Designing a minibinder against a DUF6932 family protein

A tyrosine sits on one of the helices of our target, with arginines, isoleucines and leucines for neighbours. The target is a DUF6932 family protein from Xanthomonadaceae, and the sequence we use may be just one domain of it. Every structure and every change in binding here is a computer prediction, and none has been observed in the laboratory.

Here is the target: MQSVAEFNRAIAESYRLAKKSGFPAFPLGVGRSNPVNATPFLERIDRIWEMGTDPIREQLLRRLASLLDILRAAEVEPLALLVGGSFLRPPVICKDLDCVLFYQCDHDPASLLQGYRCRIGKVGVDVRFVPVDSDPLVVLKSAIYFGTLYTMQKTGDSERAGAVLFDCRKQGRGE

And here is the starting binder, a minibinder of 63 residues: PTLREVIYRLAGPDEDEARKIAREMLREAFEAERPETGDTDEELEEFVQQILNHLFGPEDEQN

Predicted complex (target, then binder):
Amino acid sequence: MQSVAEFNRAIAESYRLAKKSGFPAFPLGVGRSNPVNATPFLERIDRIWEMGTDPIREQLLRRLASLLDILRAAEVEPLALLVGGSFLRPPVICKDLDCVLFYQCDHDPASLLQGYRCRIGKVGVDVRFVPVDSDPLVVLKSAIYFGTLYTMQKTGDSERAGAVLFDCRKQGRGE
Amino acid sequence: PTLREVIYRLAGPDEDEARKIAREMLREAFEAERPETGDTDEELEEFVQQILNHLFGPEDEQN
């Protein structure tokens, strides 16, 4: 039986190992049968800023941060952000940030989300929005779909690309 | 702190002042990206108003 603490340690170690090799779907030297060891890798959203190693990524991250701040102010609560593509692999050149935001909201934010998606897409942030408080099967289907989609690229020597699922929840903890 | 917390710290309990401050902050933030987005003045103001409606609820009129 695996405790929560053991699971969390394994998750953090898996992210760290995957990052060293550019987040392949399956990092080398990991157990093949444990889903903790493979895409999507889990980490706190605070760690996404480490990807800002060049001006393009810094600008994309600034736009993402503004999106998250405004959504929270409008009581659209971000829960998780699934990120894929070359954005995760500095120093590879990227032009876009491809992501899926899983959110919770007690009201109907559709007009705000559609407006924001259209606007921020013009400046390189391709975000899709998935409400987690509706149908759990829709949430699972979306996560599986985008997770699969992100593995259709490769990270060099024929390894399939992976993704990171960032935890956006407020947990009142620092480092 | 959150954007909402910043706005209410500046405005205090006055909802009209909170709306005014929020509008100014949002307009400034989006104006900086306007050359890339291509928004007209009307499009920018409509988007800002849309956000304000979600922050504070719709307005019936402007007094």

The starting binder has no reliably predicted position on the target. We make each new design from the running best, which for now is this sequence, and compare the two.

We begin with E33R, in the binder's second helix. For the binder in complex with the target, this is predicted to be an affinity-reducing change. It swaps a negative glutamate for a long, positive arginine. Neither version settles into a dependable pose, so we have no contacts to explain the result, and we keep the starting sequence.

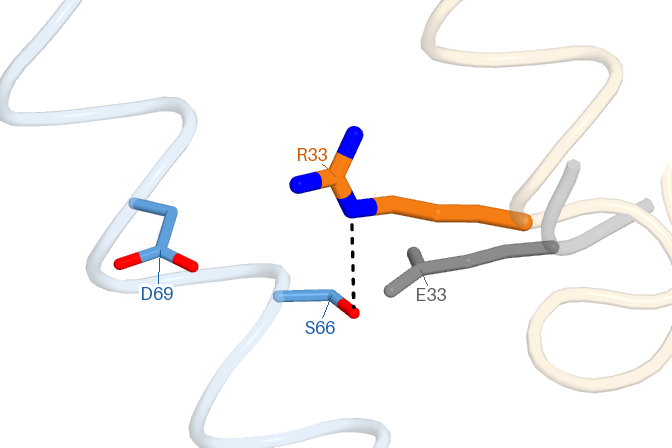
E33R near target Ser66 and Asp69, with the old binder laid onto the new pose; the old side chain is gray, the new one orange and the target's residues blue. Here and below, any dashes link polar atoms that lie close in one sampled model; some don't hold up in repeat predictions, and the text doesn't count them.

Next comes L26I+E36Q+I51M, and the predicted verdict is reduced binding. In the second helix a leucine becomes a beta-branched isoleucine and a glutamate loses its charge, while in the third an isoleucine becomes a flexible methionine. The binder's placement stays uncertain, and we cannot say which change does the harm.

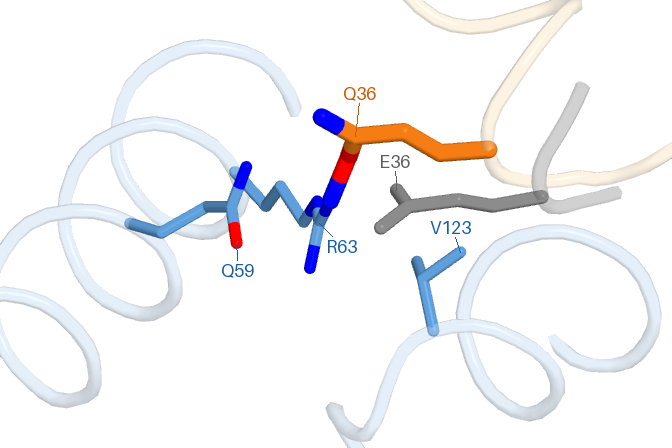
E36Q, with target Gln59, Arg63 and Val123.

The L26Q+D39N+L55F design is likely to bind the target less avidly than the running best. It makes a second-helix leucine polar, neutralizes a loop aspartate and puts an aromatic ring into the third helix. Again there is no trustworthy complex to read a cause from, and the starting sequence stands.

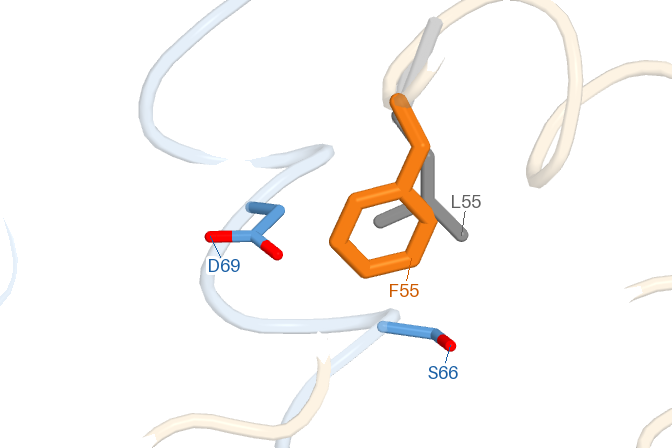
L55F near target Ser66 and Asp69, with the old binder laid onto the new pose.

Now take E33D. In the modelled complex, this is an affinity-enhancing change. Where the glutamate version had no settled position, this binder docks, with its Asp33 forming a salt bridge to target Arg63 and resting against target Val123. Aspartate has the same charge as glutamate but is one methylene shorter. A reasonable inference is that this spot suits a negative charge held close to the binder's helix, which would also fit the poorer result with arginine. We carry E33D forward.

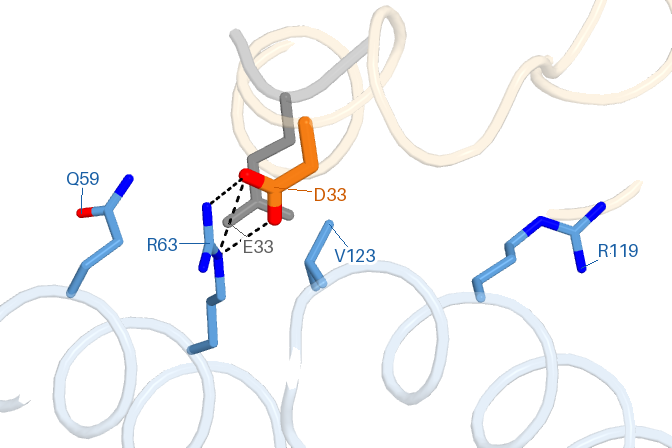
E33D, with target Gln59, Arg63, Arg119 and Val123.

At the same position we try D33Y, and the computed verdict is greatly reduced binding. The binder's aspartate was paired with target Arg63 and lay against Val123; with tyrosine, the whole pose becomes uncertain. A bulky, uncharged ring cannot make that salt bridge, and it may be too large for the space. Of the four residues tried here, the short acid fares best, and it stays.

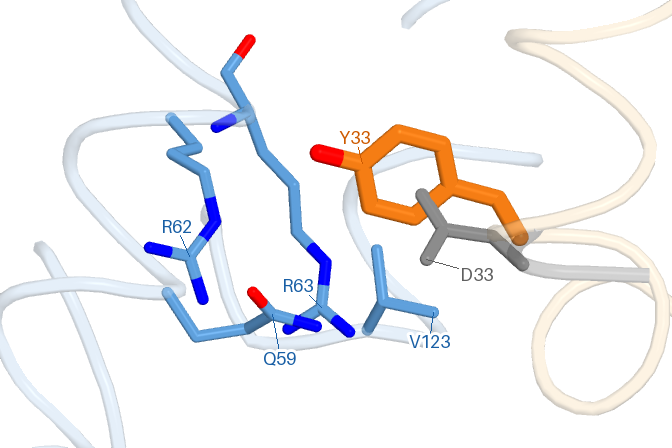
D33Y near target Gln59, Arg62, Arg63 and Val123, with the variant laid onto the earlier design's pose.

The M25L+R34Y+Q50E design is likely to bind far less avidly than the running best. The binder's Met25 and Arg34, both in the second helix, had no consistent contact with the target, while Gln50 in the third helix was hydrogen bonded to target Ser111. Afterwards the binder can no longer be placed reliably. With three changes together, this design alone cannot tell us which is responsible.

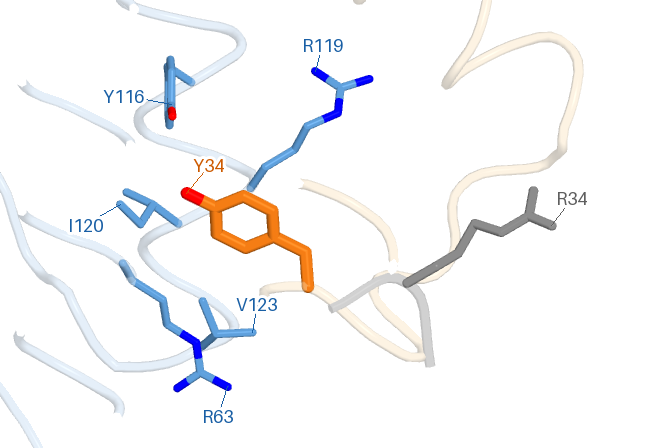
R34Y near target Arg63, Tyr116, Arg119, Ile120 and Val123, with the variant laid onto the earlier design's pose.

Then we have R34Y by itself. For the binder in complex with the target, it is predicted to be a strongly affinity-reducing change. Once more the pose dissolves, so this change is enough to produce a loss like the one we just saw. The old contacts do not explain why, since the binder's Arg34 had no lasting partner on the target. The running best still carries only E33D.

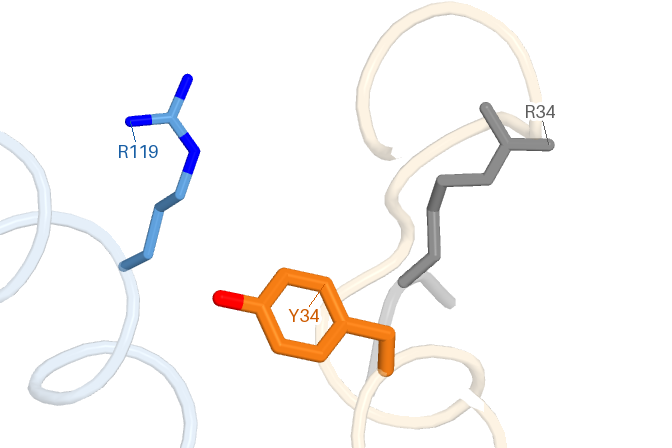
R34Y, with target Arg119.

For V6R+Q50E+Q62L, the predicted verdict is greatly improved binding. In the binder's first helix, Val6 had no regular contact, whereas Arg6 forms a salt bridge with target Asp69. Its neighbours join in: the backbone of binder Leu3 hydrogen bonds to that same Asp69, and binder Arg4 pairs with target Glu75. So the first helix now presents positive side chains to an acidic part of the target.

In the third helix, the binder's Glu50 keeps the hydrogen bond that glutamine made to target Ser111. It also lies against Ser111 and Leu112 and hydrogen bonds to the Leu112 backbone, as a carboxylate can when an amide NH is exposed. Binder position 62, in the tail, stays clear of the target either way. The new contacts plausibly explain the gain, but we cannot divide the credit among the changes. All three go forward.

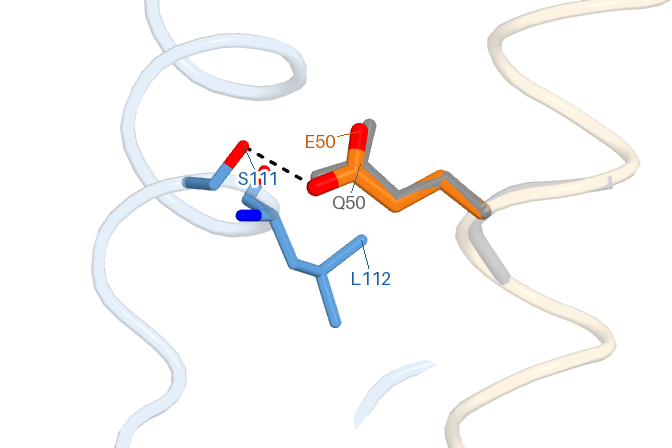
Q50E, with target Ser111 and Leu112.

The L55M design is likely to bind the target more avidly than the running best. At this third-helix position, both leucine and methionine lie against target Ala73 and Ala74, so the list of partners does not explain the gain. Alanines offer a shallow, nonpolar surface, and the unbranched, flexible methionine may simply settle onto it more comfortably. L55M joins the running best.

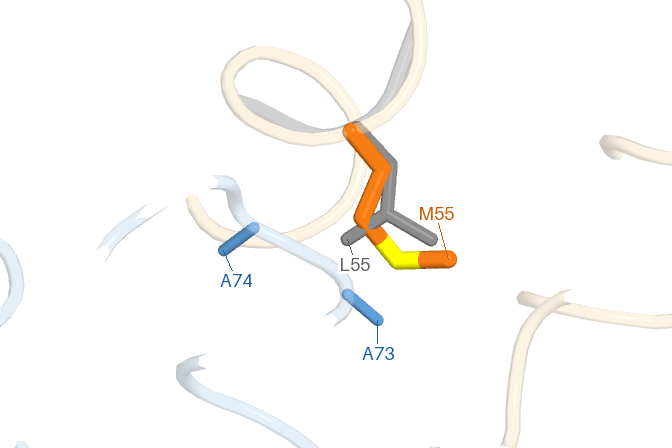
L55M, with target Ala73 and Ala74.

Now consider R34Y+V48I+D60P. In the modelled complex, this combination is affinity-neutral. This time the binder stays docked, and its Tyr34 reaches the target where arginine did not. It nestles among target Arg63, Ser66, Tyr116 and Ile120, and hydrogen bonds to Tyr116 and to the backbone of Arg63 and Leu67. Binder positions 48, in the third helix, and 60, in the tail, remain out of contact.

But look at what moves around it. Binder Asp33 gives up its salt bridge to target Arg63 and its contact with Val123, taking instead a backbone hydrogen bond to Arg63 and both a hydrogen bond and packing with Ser66. Binder Phe30 also leaves target Ile70. The gains and losses appear to cancel. Perhaps the interface added since the earlier R34Y designs lets the binder tolerate this ring, though the accompanying changes could matter too. We keep the running best.

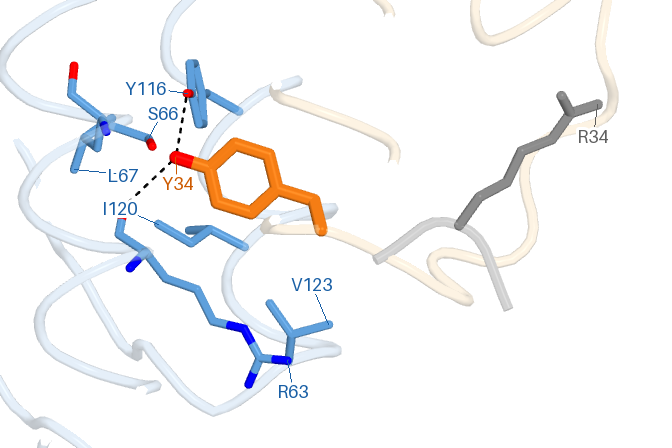
R34Y among target Arg63, Ser66, Leu67, Tyr116, Ile120 and Val123, with the old binder laid onto the new pose.

On A29I+R34Y+D41P, the computed verdict is essentially unchanged binding. The binder's Tyr34 makes the same contacts as in the previous design, and Asp33 again hydrogen bonds to target Arg63 and Ser66. In the second helix, Ala29 only grazed target Ile70, while the larger Ile29 presses against it. Position 41, in the third helix, makes no contact before or after. In exchange, binder Phe30 loses target Ile70 and Tyr116, and binder Arg6 loses its salt bridge to Asp69. New contacts seem to displace old ones, and none of these changes is kept.

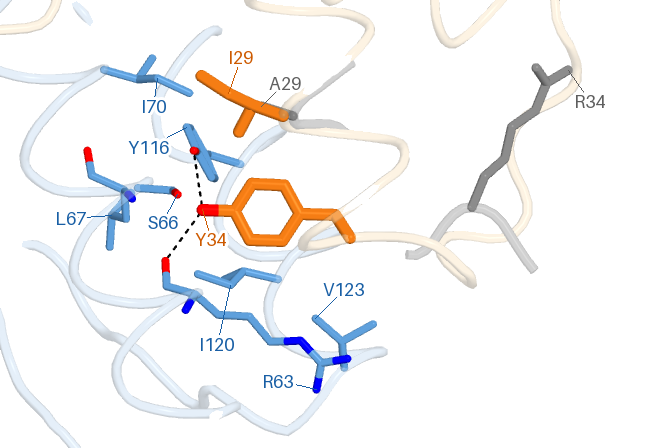
R34Y and A29I among target Arg63, Ser66, Leu67, Ile70, Tyr116, Ile120 and Val123, with the old binder laid onto the new pose.

The N53R design is likely to bind about as well as the running best. Neither asparagine nor arginine at this third-helix position engages the target, so the added charge has no partner there. Elsewhere, binder Leu3 comes to rest against target Asp69, with no evident benefit. We leave Asn53 in place.

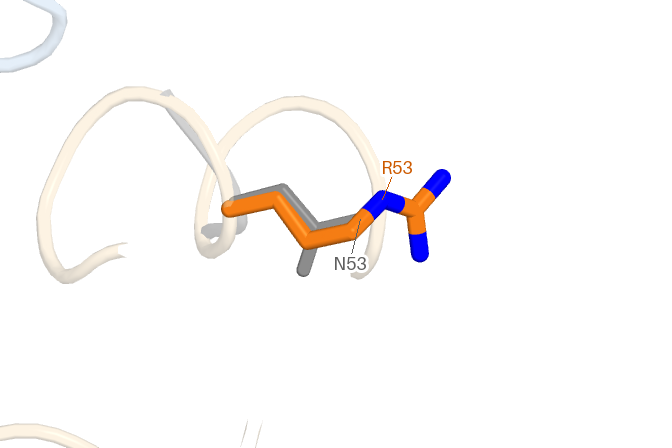
N53R, with no target residue close enough to be drawn.

Next is E36D, which for the binder in complex with the target is predicted to be an affinity-neutral change. Both acids, late in the binder's second helix, lie against target Val123. The same shortening helped at position 33, but here the acid has no salt bridge to the target, which may be why its length matters little. Glu36 stays.

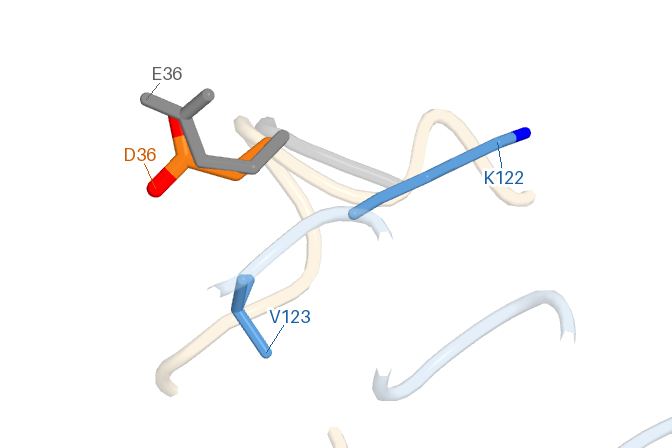
E36D, with target Lys122 and Val123.

The predicted verdict on Q49E is unchanged binding. This third-helix position has no persistent contact as either an amide or an acid. It is right next to the binder's Glu50, but one step along a helix turns a side chain by about a hundred degrees, so neighbours can have very different surroundings. We keep Gln49.

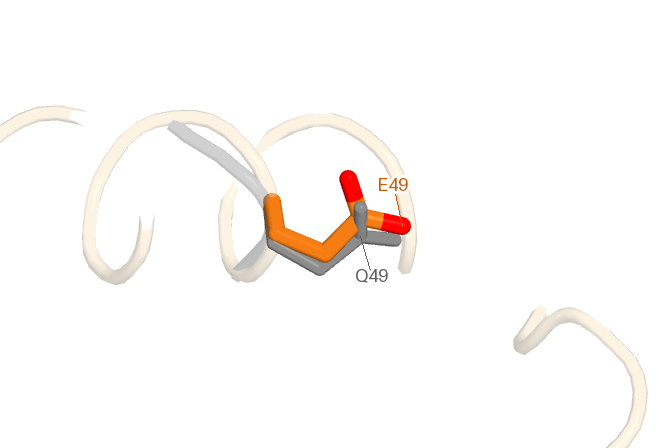
Q49E, with no target residue close enough to be drawn.

The T37D design is expected to bind about as avidly as the running best. At the end of the binder's second helix, Thr37 rests on target Arg119 and makes a backbone hydrogen bond to Lys122. Aspartate keeps that bond, which needs no particular side chain, but loses Arg119. Nearby, binder Pro35 gains contact with Lys122 and Glu36 slips off Val123. The acid forms no salt bridge despite the positive residues around it, and we do not adopt it.

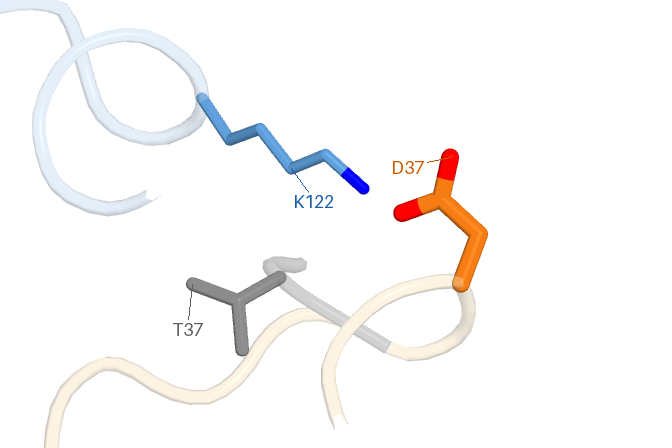
T37D near target Lys122, with the old binder laid onto the new pose.

With E36G we remove a side chain altogether, and in the modelled complex this is an affinity-neutral change. The binder's glutamate lay against target Val123, whereas glycine only brushes Val123 and Lys122. Since glutamate, aspartate and glycine all fare alike, that contact probably contributes little. The running best is unchanged.

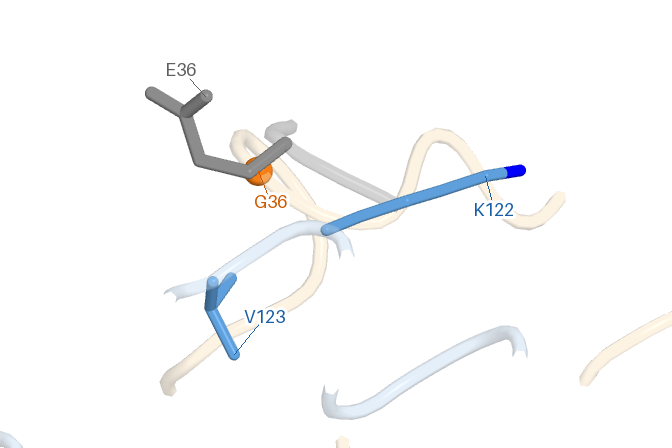
E36G, with target Lys122 and Val123.

For E50V, the computed verdict is about the same binding. The binder's valine keeps a nonpolar contact with target Leu112, but loses the packing against Ser111 and the hydrogen bonds to Ser111 and the Leu112 backbone. Hydrogen bonds at an exposed edge compete with water, so a small hydrophobic side chain may do just as well. This also cautions us against crediting Glu50 for the earlier large gain. Valine offers no advantage, so glutamate remains.

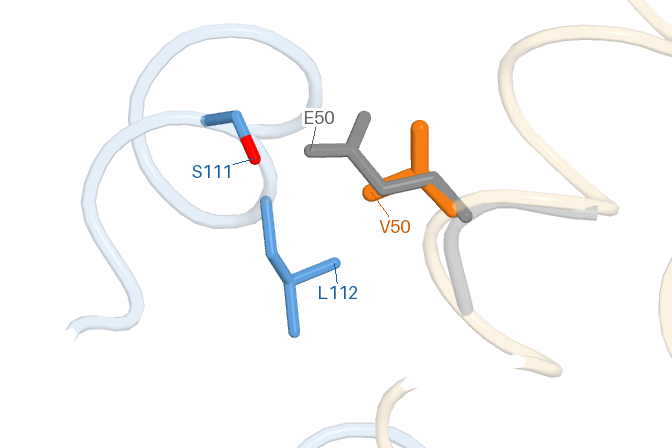
E50V, with target Ser111 and Leu112.

The best design overall is therefore V6R+E33D+Q50E+L55M+Q62L. It is predicted to bind far better than the starting binder, and its modelled interface is well defined.

Here is its sequence: PTLRERIYRLAGPDEDEARKIAREMLREAFEADRPETGDTDEELEEFVQEILNHMFGPEDELN

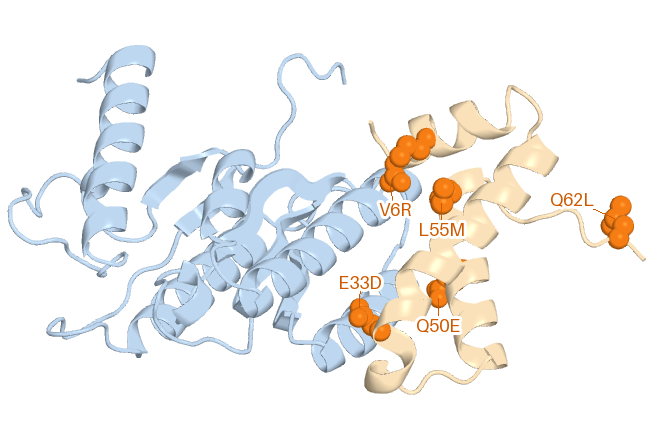
The whole final complex, with the target pale blue, the binder pale orange and the side chains that differ from the start as orange spheres.

So what does this target want? The predictions favor a nonpolar centre with matched charges around it. In that centre, binder Leu3, Leu26, Phe30 and Ile51 cover target Ile70, while Phe30 and Phe47 meet Tyr116, the tyrosine we began with. Binder Phe47, Ile51 and His54 gather around target Leu112, with His54 also hydrogen bonding to His107. Over target Ala73 and Ala74, methionine is preferred to leucine at binder position 55. Most of the other central residues were never varied alone, so their case rests on the modelled structure.

Around the rim, the clearest preference is for a short acid at binder position 33, which in the final complex pairs with target Arg62 and Arg63. Binder Asp39 pairs with target Arg119, and binder Arg4 and Arg6 face the acidic Glu75 and Asp69. Position 50 accepts glutamate or valine against target Leu112, while positions 36, 37, 49 and 53 tolerate the changes tried. The predictions argue against arginine or tyrosine at position 33. They also give no reason to choose tyrosine at position 34, which costs a great deal in an early design and, in later ones, only trades one set of contacts for another.